Client: An aspartate in a loop of my target, a DUF86 domain-containing protein from Methanoregulaceae, faces the light chain of an antibody Fv.

The target is: MSEKRAYALFLYDMACAVDKILEYTKSLSRQNLLENELVKDAILRNIQVLGDAAKKVPPEFIASHQEIDWKGIAGLRDIITHQYFRVDWNILWTTIQEDLPPLSSTLHSLLERSLADDNGRSV

The starting Fv is: VH: EVQLVQSGAEVKKPGESLKISCKGSGYTFTDYFIGWVRQMPGKGLEWMGLIFPDTSYTEYSPSFQGQVTISADKSITTAYLQWSSLKASDTAMYYCARLDPYDSTGLDSWGQGTLVTVSS VL: DIVMTQTPLSSPVTLGQPASISCRSSQSLLRTLGINYLSWLQQRPGQPPRLLIYEASNRFSGVPDRFSGSGAGTDFTLKISRVEAEDVGVYYCMQNLLLPFTFGGGTKVEIK

The two are predicted to dock like this:
């Protein structure tokens, strides 16, 4: 019970971070993003938030929810922490366009199921 | 230094019970999964399942579900693999290995193995 | 379960010559960000397995640079550029994308 509520908090933080990245980029082209240092910094901050929240999700939840690429999320965070490697914004743009929308949908679906289970038991 | 030290070799008869151990040291035991791998004589490696010692969460490969019990005692940083009734076909080498839940390195530290021989 | 198929079963090599081991998975091990969830393990005679390569191409700590991994998706290769006597043993590929983890059948590298 308490672990389930703790899961929901971290899933919520992850979903919020993903949704902010999607919001910041929804009206941009790839070229507009490449030229916009302010949006780039905002994206990188939210990738760090996403990765930090994912590392707080209990490992048994990770093992039972393989539909989320937990290790890919950790790898995404590592892009911004390595000083030897420039961020490849072309790869990151593709990730934002193709991978983040289904991740957002999955996170919101898990949150809805978690809240429905608590309300059903409480009511 | 990360170490996984397993209990010694066992010679058993069919129908006997057995519990073998894997003691972790040199790292925070409760932060990692411990997985179990079987290697039958002259054969390759087979995944049996894992445990998260902090919560005792277990997951078994379908081939081993109901055949063995994986457990842990985090107070002594030890994971266990046990049989309630051994069969001759359980004769194998059994390894424990450590798995980080959050990275992609896979099984980065292995125990030395425990040979289990089951014969009448 | 993801099936891992390894070839050859045996690879006898002359000391100092290269060895090449192939591994194929029944489904792609490639996830987002270009990560392939493929590891290579070495099992020397009488020893437990040890991790050599993770993410298809990254050498684990302490692994000599004569070992290299390559490939993506469903097809992967381990190469030993110059085989040494200490490289004798059985090599396994392993997928760590989905539980249950699965292993290739193994390749015995031996000195002829």
């Amino acid at each position: 019970m308490s672990e389930k509520r703790a899961y929901a908090l971290f899933l919520y933080d992850m979903a919020c971070a993903v949704d902010k990245i999607l919001e910041y980029t929804k009206s941009l082209s790839r070229q507009n993003l490449l030229e916009n240092e302010l949006v780039k910094d905002a994206i990188l901050r939210n990738i760090q938030v996403l990765g930090d929240a994912a590392k707080k999700v209990p490992p048994e939840f990770i093992a039972s929810h393989q539909e989320i690429d937990w290790k890919g999320i950790a790898g995404l965070r590592d892009i911004i922490t390595h000083q030897y490697f420039r961020v490849d914004w072309n790869i990151l743009w593709t990730t934002i366009q193709e991978d983040l929308p289904p991740l957002s949908s999955t996170l919101h679906s898990l949150l809805e199921r978690s809240l429905a289970d608590d309300n059903g038991r409480s009511v | 230094e990360v170490q996984l030290v397993q209990s010694g070799a066992e010679v058993k008869k069919p129908g006997e019970s057995l519990k073998i151990s894997c003691k972790g040291s040199g790292y925070t035991f409760t932060d990692y999964f411990i997985g179990w791998v079987r290697q039958m004589p002259g054969k390759g490696l087979e995944w049996m399942g894992l445990i998260f010692p902090d919560t005792s969460y277990t997951e078994y490969s379908p081939s081993f579900q109901g055949q063995v019990t994986i457990s842990a005692d985090k107070s002594i940083t030890t994971a266990y693999l046990q049989w309630s009734s051994l069969k001759a076909s359980d004769t194998a080498m059994y390894y424990c290995a450590r798995l980080d839940p959050y990275d992609s390195t896979g099984l980065d530290s292995w125990g030395q193995g425990t040979l289990v021989t089951v014969s009448s | 379960d993801i099936v891992m198929t390894q070839t050859p079963l045996s690879s006898p090599v002359t000391l100092g010559q290269p060895a090449s081991i192939s591994c194929r998975s029944s489904q792609s091990l490639l996830r987002t960000l270009g990560i392939n969830y493929l590891s290579w393990l070495q099992q020397r005679p009488g020893q437990p397995p040890r991790l050599l390569i993770y993410e298809a191409s990254n050498r684990f700590s302490g692994v000599p640079d004569r070992f290299s991994g390559s490939g993506a998706g469903t097809d992967f290769t381990l190469k030993i550029s110059r085989v040494e006597a200490e490289d004798v043993g059985v090599y396994y590929c392993m997928q760590n994308l989905l539980l249950p983890f699965t292993f290739g059948g193994g390749t015995k590298v031996e000195i002829k």

How do they fit together?

Consultant: Every structure and binding effect here is a model's prediction, with no assay behind it. Numbering runs sequentially along each chain, not by an antibody scheme. Your aspartate, target Asp69, hydrogen-bonds with light-chain Thr32 and Tyr37, while the heavy-chain loops gather around target Pro59. Each round is compared with the template, the best design so far.

Client: Which binds more tightly, the heavy-chain P101E variant or the starting template?

Consultant: The template is predicted to. Pro101 in CDR-H3 rests against target Pro59, and the glutamate variant has no reliable pose. A flexible, charged side chain probably suits that nonpolar contact poorly.

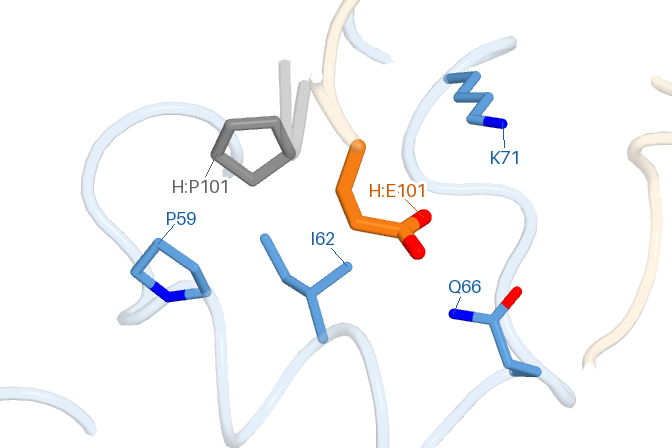
Heavy-chain P101E near target Pro59 and Ile62, with the old side chain gray, the new one orange and target residues blue. These views use one predicted model apiece and draw its polar contacts as dashes; the description keeps to bonds found in a majority of the models.

Client: Does heavy-chain Y102I reduce affinity?

Consultant: Yes, it reduces predicted affinity. Tyr102 in CDR-H3 lies against target Lys55, Pro59 and Ile62 and hydrogen-bonds to the Val57 backbone. The variant's placement is uncertain, but isoleucine offers neither the broad ring nor the hydroxyl.

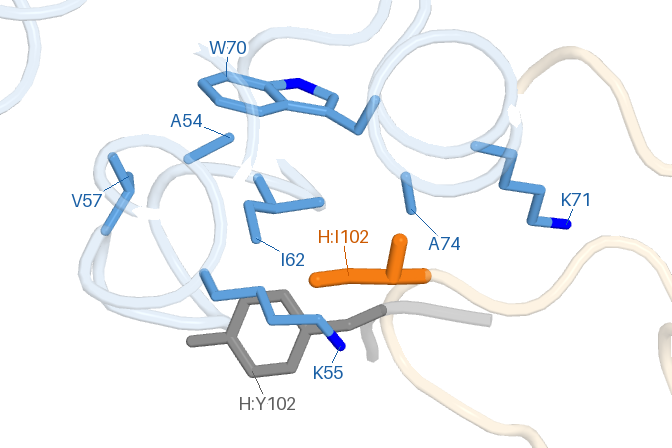
Heavy-chain Y102I with target Lys55, Val57 and Ile62.

Client: What's the binding verdict on light-chain R31Y?

Consultant: Unfavorable: weaker predicted binding. Arg31 in CDR-L1 sits against target Asp69. Losing a positive charge beside that acid might matter, but without a dependable pose the cause stays open.

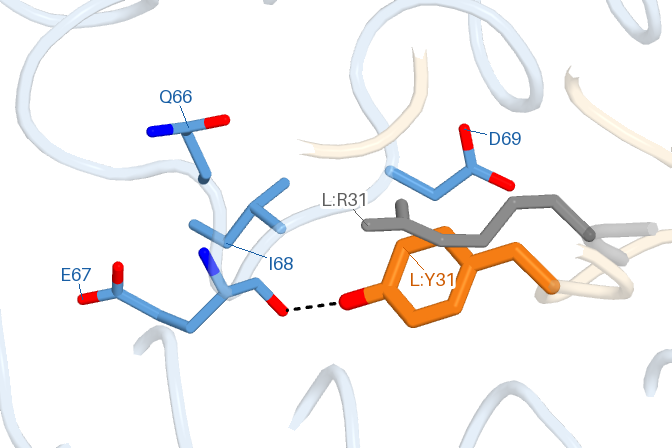
Light-chain R31Y with target Gln66, Glu67 and Asp69.

Client: Should light-chain I35F+Y37F go into affinity maturation?

Consultant: No; the pair seems to undermine modelled binding. In CDR-L1, Ile35 only grazes target Gly72, whereas Tyr37 contacts target Lys71 and hydrogen-bonds to Asp69 and the Gly72 backbone. I suspect the missing hydroxyl, although the variant has no clear pose and the substitutions come together.

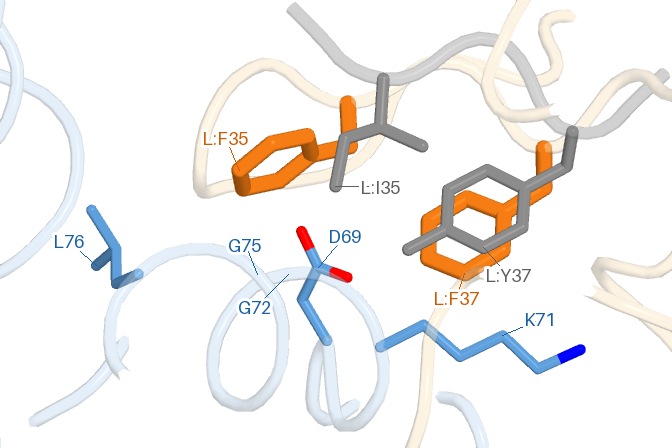
Light-chain I35F+Y37F with target Asp69, Lys71 and Gly72.

Client: In what direction, if any, would heavy-chain D103N + light-chain I35V move binding?

Consultant: Predicted binding stays about level, so the template is unchanged. Heavy-chain position 103 in CDR-H3 brushes target Lys71 with either side chain. Light-chain Val35 loses the faint touch on target Gly72, while light-chain Thr32 picks up target Leu76. Both substituted positions look peripheral.

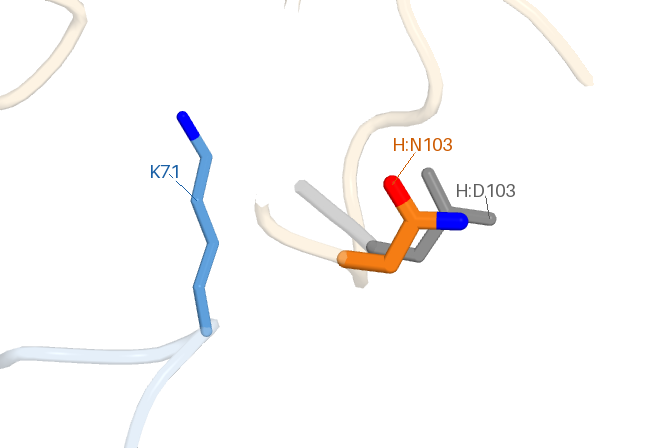
Heavy-chain D103N with target Lys71.

Client: Compare heavy-chain F33V + light-chain L98F with the template: which binds more tightly?

Consultant: The template, by prediction. Heavy-chain Phe33 in CDR-H1 covers target Pro59 and Ala63, and light-chain Leu98 in CDR-L3 meets target Gln66. Valine may leave a gap, or the new phenylalanine may crowd its neighbors; the variant's structure is too uncertain to say.

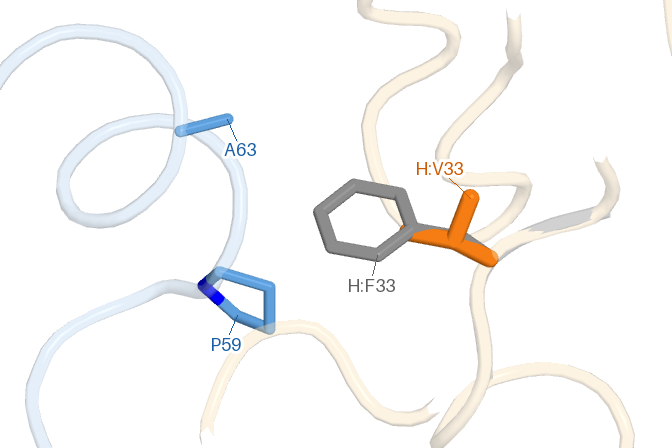
Heavy-chain F33V, laid onto the template's pose, with target Pro59 and Ala63.

Client: Does heavy-chain F52Y + light-chain L33F reduce affinity?

Consultant: No, it raises predicted affinity greatly, and this becomes the template. Light-chain Leu33 in CDR-L1 reaches only target Leu76. Phenylalanine also spreads over Asp69, Gly72, Ile73 and Thr95, and its backbone hydrogen-bonds to target Asp99. Light-chain Arg31 gains a hydrogen bond to the target's Glu67 backbone.

Heavy-chain position 52 in CDR-H2 touches target Pro59 either way. The light-chain ring filling a largely nonpolar patch is the likelier explanation, though this round doesn't separate the substitutions.

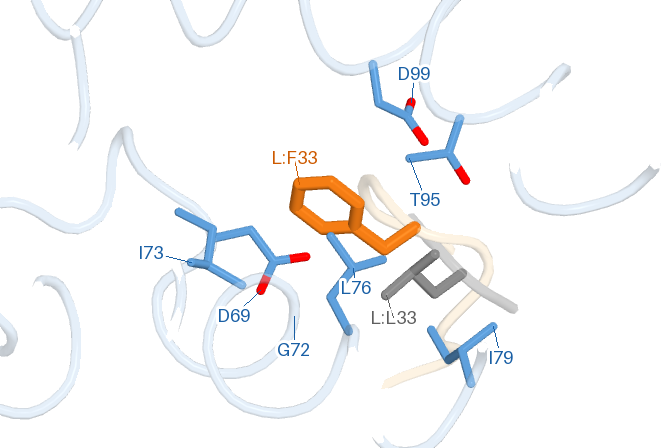
Light-chain L33F with target Gly72, Ile73, Leu76 and Thr95.

Client: What's the verdict on light-chain Y37T?

Consultant: Unfavorable: much weaker predicted binding. No trustworthy pose emerges, but threonine is probably too short to put its hydroxyl where tyrosine bonds to target Asp69 and Gly72, or to replace the ring against Lys71.

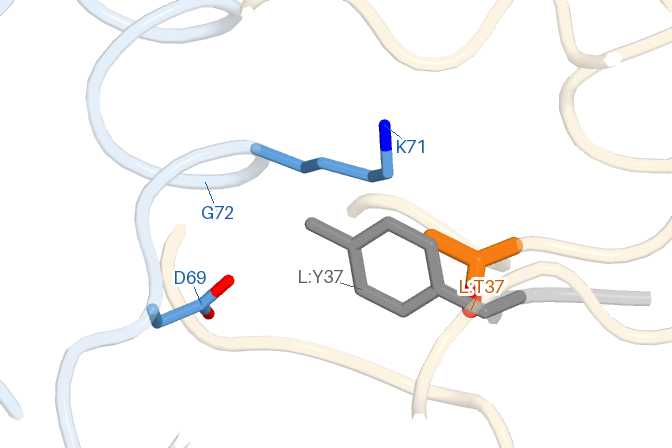
Light-chain Y37T with target Asp69, Lys71 and Gly72.

Client: Should light-chain F33H be carried forward?

Consultant: No; it is expected to weaken binding. Histidine keeps target Gly72 and Leu76 and hydrogen-bonds to the Gly72 backbone, but loses contacts including Ile73 and Thr95. Light-chain Tyr37 trades its bond to target Asp69 for one to the Lys71 backbone, and light-chain Arg31 loses its bonds to the target backbone. A smaller, polar ring apparently fits this patch less well.

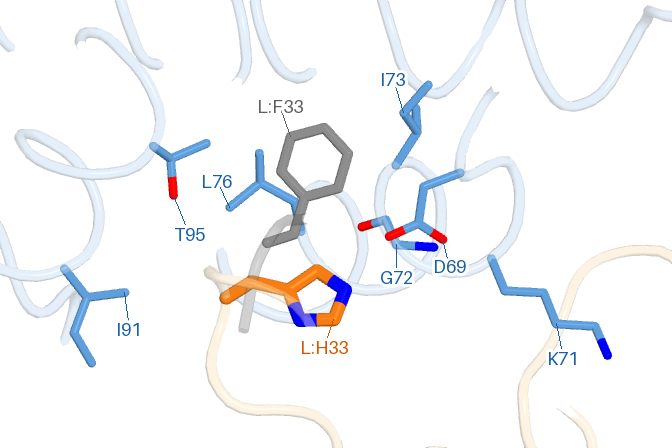
Light-chain F33H with target Gly72, Ile73, Leu76 and Thr95.

Client: Which way, if any, would heavy-chain T55L + light-chain L99E move binding?

Consultant: Sharply downward, in the prediction. Heavy-chain Thr55 in CDR-H2 hardly reaches target Glu60. Light-chain Leu99 in CDR-L3 rests on target Ala63 and Gln66, its backbone bonding to the latter. Putting a charge there may be costly, but the variant can't be placed reliably, and either substitution could contribute.

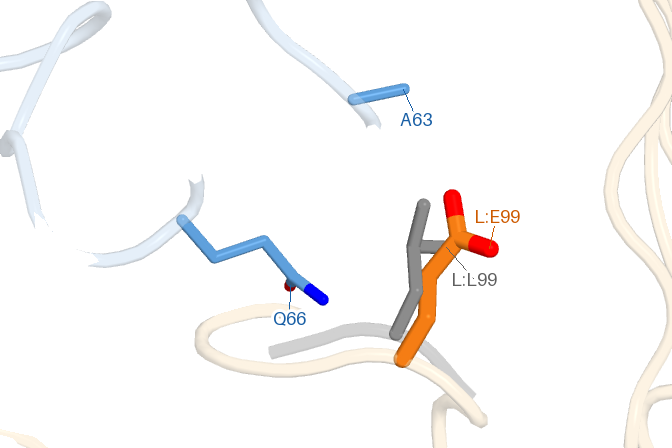
Light-chain L99E, laid onto the template's pose, with target Ala63 and Gln66.

Client: Now compare heavy-chain L99E with the template: which binds more tightly?

Consultant: The variant is predicted to, and it becomes the template. This CDR-H3 leucine has no steady target contact, while glutamate forms a salt bridge with target Lys71. The charge pairing seems to outweigh light-chain Leu99 slipping off target Ala63.

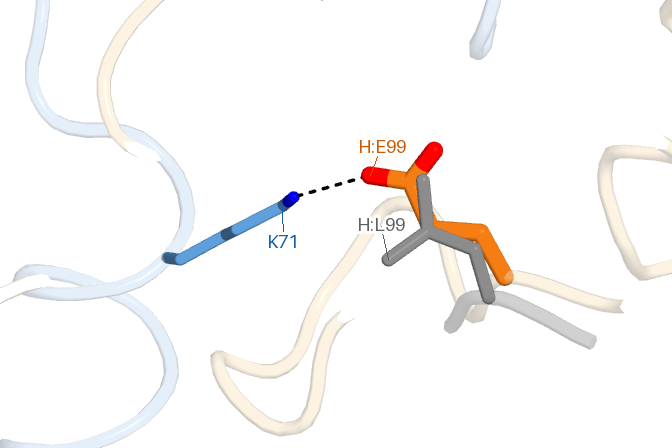
Heavy-chain L99E with target Lys71.

Client: Does light-chain R31G+L99Y reduce affinity?

Consultant: No, it raises computed affinity, and both substitutions join the template. Light-chain Tyr99 regains target Ala63 while keeping Gln66, and heavy-chain Phe33 also gains Ala63. Light-chain Gly31 gives up arginine's bonds to the target's Gln66 and Glu67 backbone, and neighboring Thr32 now bonds to target Asp69 through its backbone instead of its side chain.

So arginine is dispensable here, and the earlier R31Y result may reflect tyrosine's shape more than lost charge. Neither substitution can take sole credit.

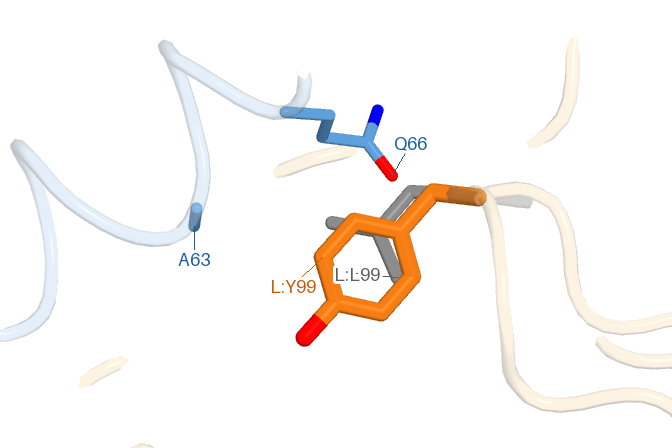
Light-chain L99Y with target Ala63 and Gln66.

Client: What's the verdict on heavy-chain Y102D + light-chain Y37D?

Consultant: Unfavorable: far weaker modelled binding. Heavy-chain Asp102 merely skims target Lys55, Ile62 and Ala74, without tyrosine's close packing or its bonds to the Lys55 and Val57 backbone. Light-chain Asp37 replaces a hydrogen bond to target Asp69 with a nearby like charge. Lost packing and repulsion plausibly both contribute.

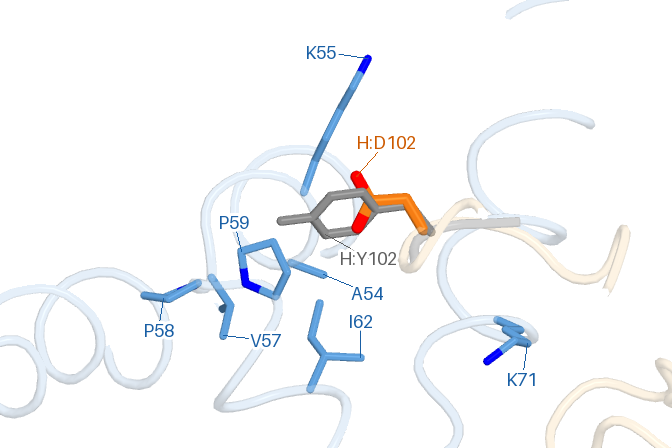
Heavy-chain Y102D with target Lys55, Val57, Pro59 and Ile62.

Client: Should heavy-chain Y57A + light-chain Y37F go into affinity maturation?

Consultant: No; the pair is predicted to undermine binding severely. It removes the CDR-H2 ring lying against target Glu60 and the light-chain hydroxyl serving target Asp69 and Gly72. No firm pose results. Both variants containing Y37F fare poorly, which suggests the hydroxyl matters without isolating it.

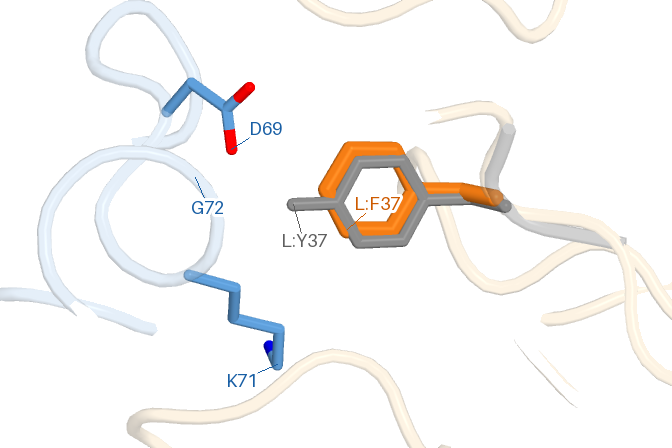
Light-chain Y37F with target Asp69, Lys71 and Gly72.

Client: In what direction, if any, would heavy-chain Y57E + light-chain F33M move binding?

Consultant: Steeply downward, as modelled. Heavy-chain Glu57 still touches target Glu60, but sets acid beside acid. Light-chain Met33 keeps target Gly72 and Ile73 while losing Leu76 and Thr95, and light-chain Thr32 leaves target Asp99. Charge mismatch, thinner packing or both could explain it.

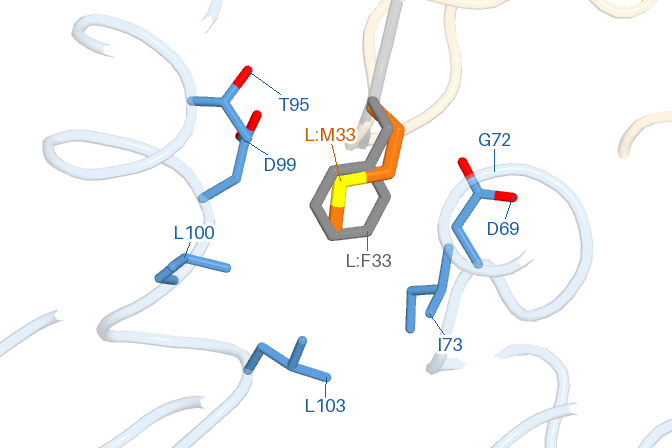
Light-chain F33M with target Gly72, Ile73 and Thr95.

Client: Which binds more tightly, heavy-chain Y102N + light-chain F33L or the template?

Consultant: The template, by a wide predicted margin. Heavy-chain Asn102 makes only glancing contacts and loses the bonds to the target backbone. Light-chain Leu33 reaches target Gly72, Ile73, Leu76 and Asp99 but not Thr95, and light-chain Thr32 again leaves Asp99. Giving up either aromatic ring may be costly.

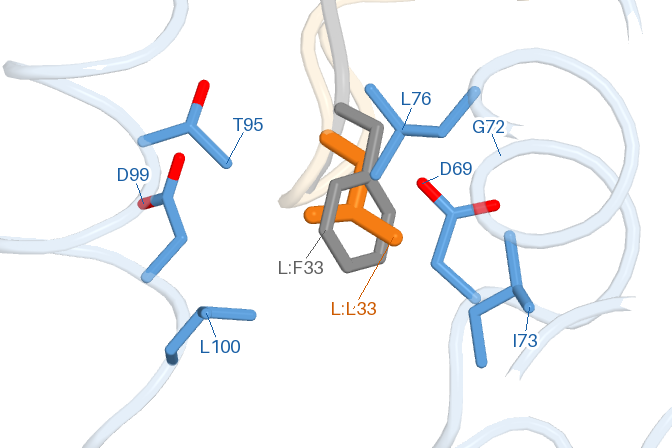
Light-chain F33L with target Ile73, Leu76, Thr95 and Asp99.

Client: Does light-chain F33T+L97N reduce affinity?

Consultant: Yes, predicted affinity falls. Light-chain Thr33 adds a side-chain hydrogen bond to target Asp69 and keeps Gly72, Ile73 and Leu76, but misses Thr95. Position 97 in CDR-L3 just grazes target Gln66 either way. The new bond probably fails to repay the lost ring, though L97N may contribute.

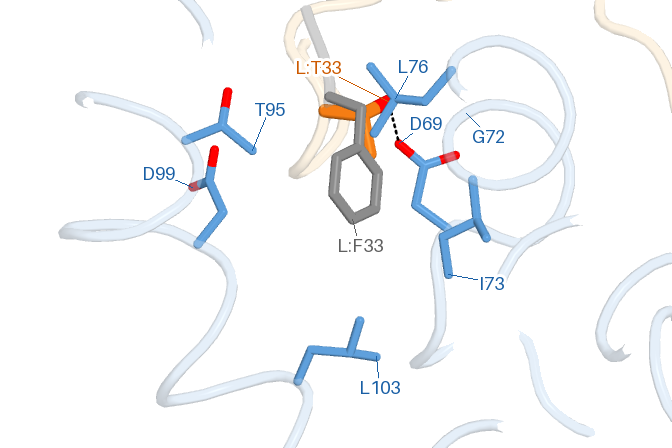
Light-chain F33T with target Asp69, Ile73, Leu76 and Thr95.

Client: Which design ranks best overall?

Consultant: The one carrying heavy-chain F52Y+L99E and light-chain R31G+L33F+L99Y. It is predicted to bind far better than the start, with a confidently modelled interface.

Its sequence is: VH: EVQLVQSGAEVKKPGESLKISCKGSGYTFTDYFIGWVRQMPGKGLEWMGLIYPDTSYTEYSPSFQGQVTISADKSITTAYLQWSSLKASDTAMYYCAREDPYDSTGLDSWGQGTLVTVSS VL: DIVMTQTPLSSPVTLGQPASISCRSSQSLLGTFGINYLSWLQQRPGQPPRLLIYEASNRFSGVPDRFSGSGAGTDFTLKISRVEAEDVGVYYCMQNLLYPFTFGGGTKVEIK

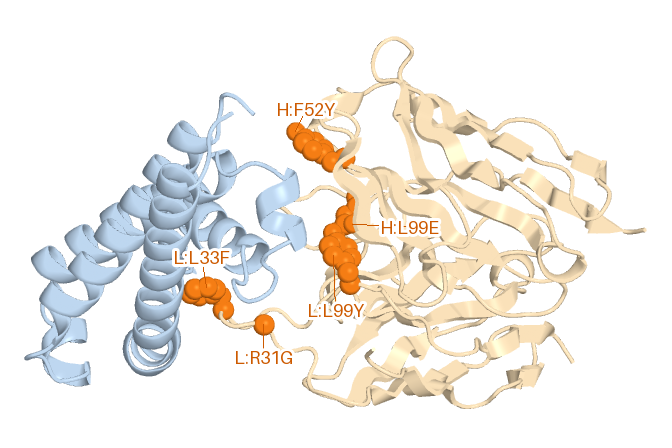
The whole final complex, target pale blue and binder pale orange, with side chains that differ from the start as orange spheres.

Client: What does this target want from a binder?

Consultant: The predictions favor aromatic rings backed by well-placed polar groups. On the light chain, that means Phe33 across target Gly72, Ile73, Leu76 and Thr95, and Tyr37 bonding to target Asp69 and Gly72. Light-chain Tyr99, favored together with Gly31, covers target Ala63 and Gln66.

On the heavy chain, they favor Phe33, Tyr52, Pro101 and Tyr102 around target Pro59, with Tyr102 also bonding to the target backbone. Heavy-chain Tyr57 lies against target Glu60, and heavy-chain Glu99 pairs with target Lys71.

They argue against replacing light-chain Phe33, light-chain Tyr37 or heavy-chain Tyr102 with smaller side chains, and against acids beside target Asp69, Glu60 or nonpolar contacts. An added charge looks useful where an opposite charge is within reach.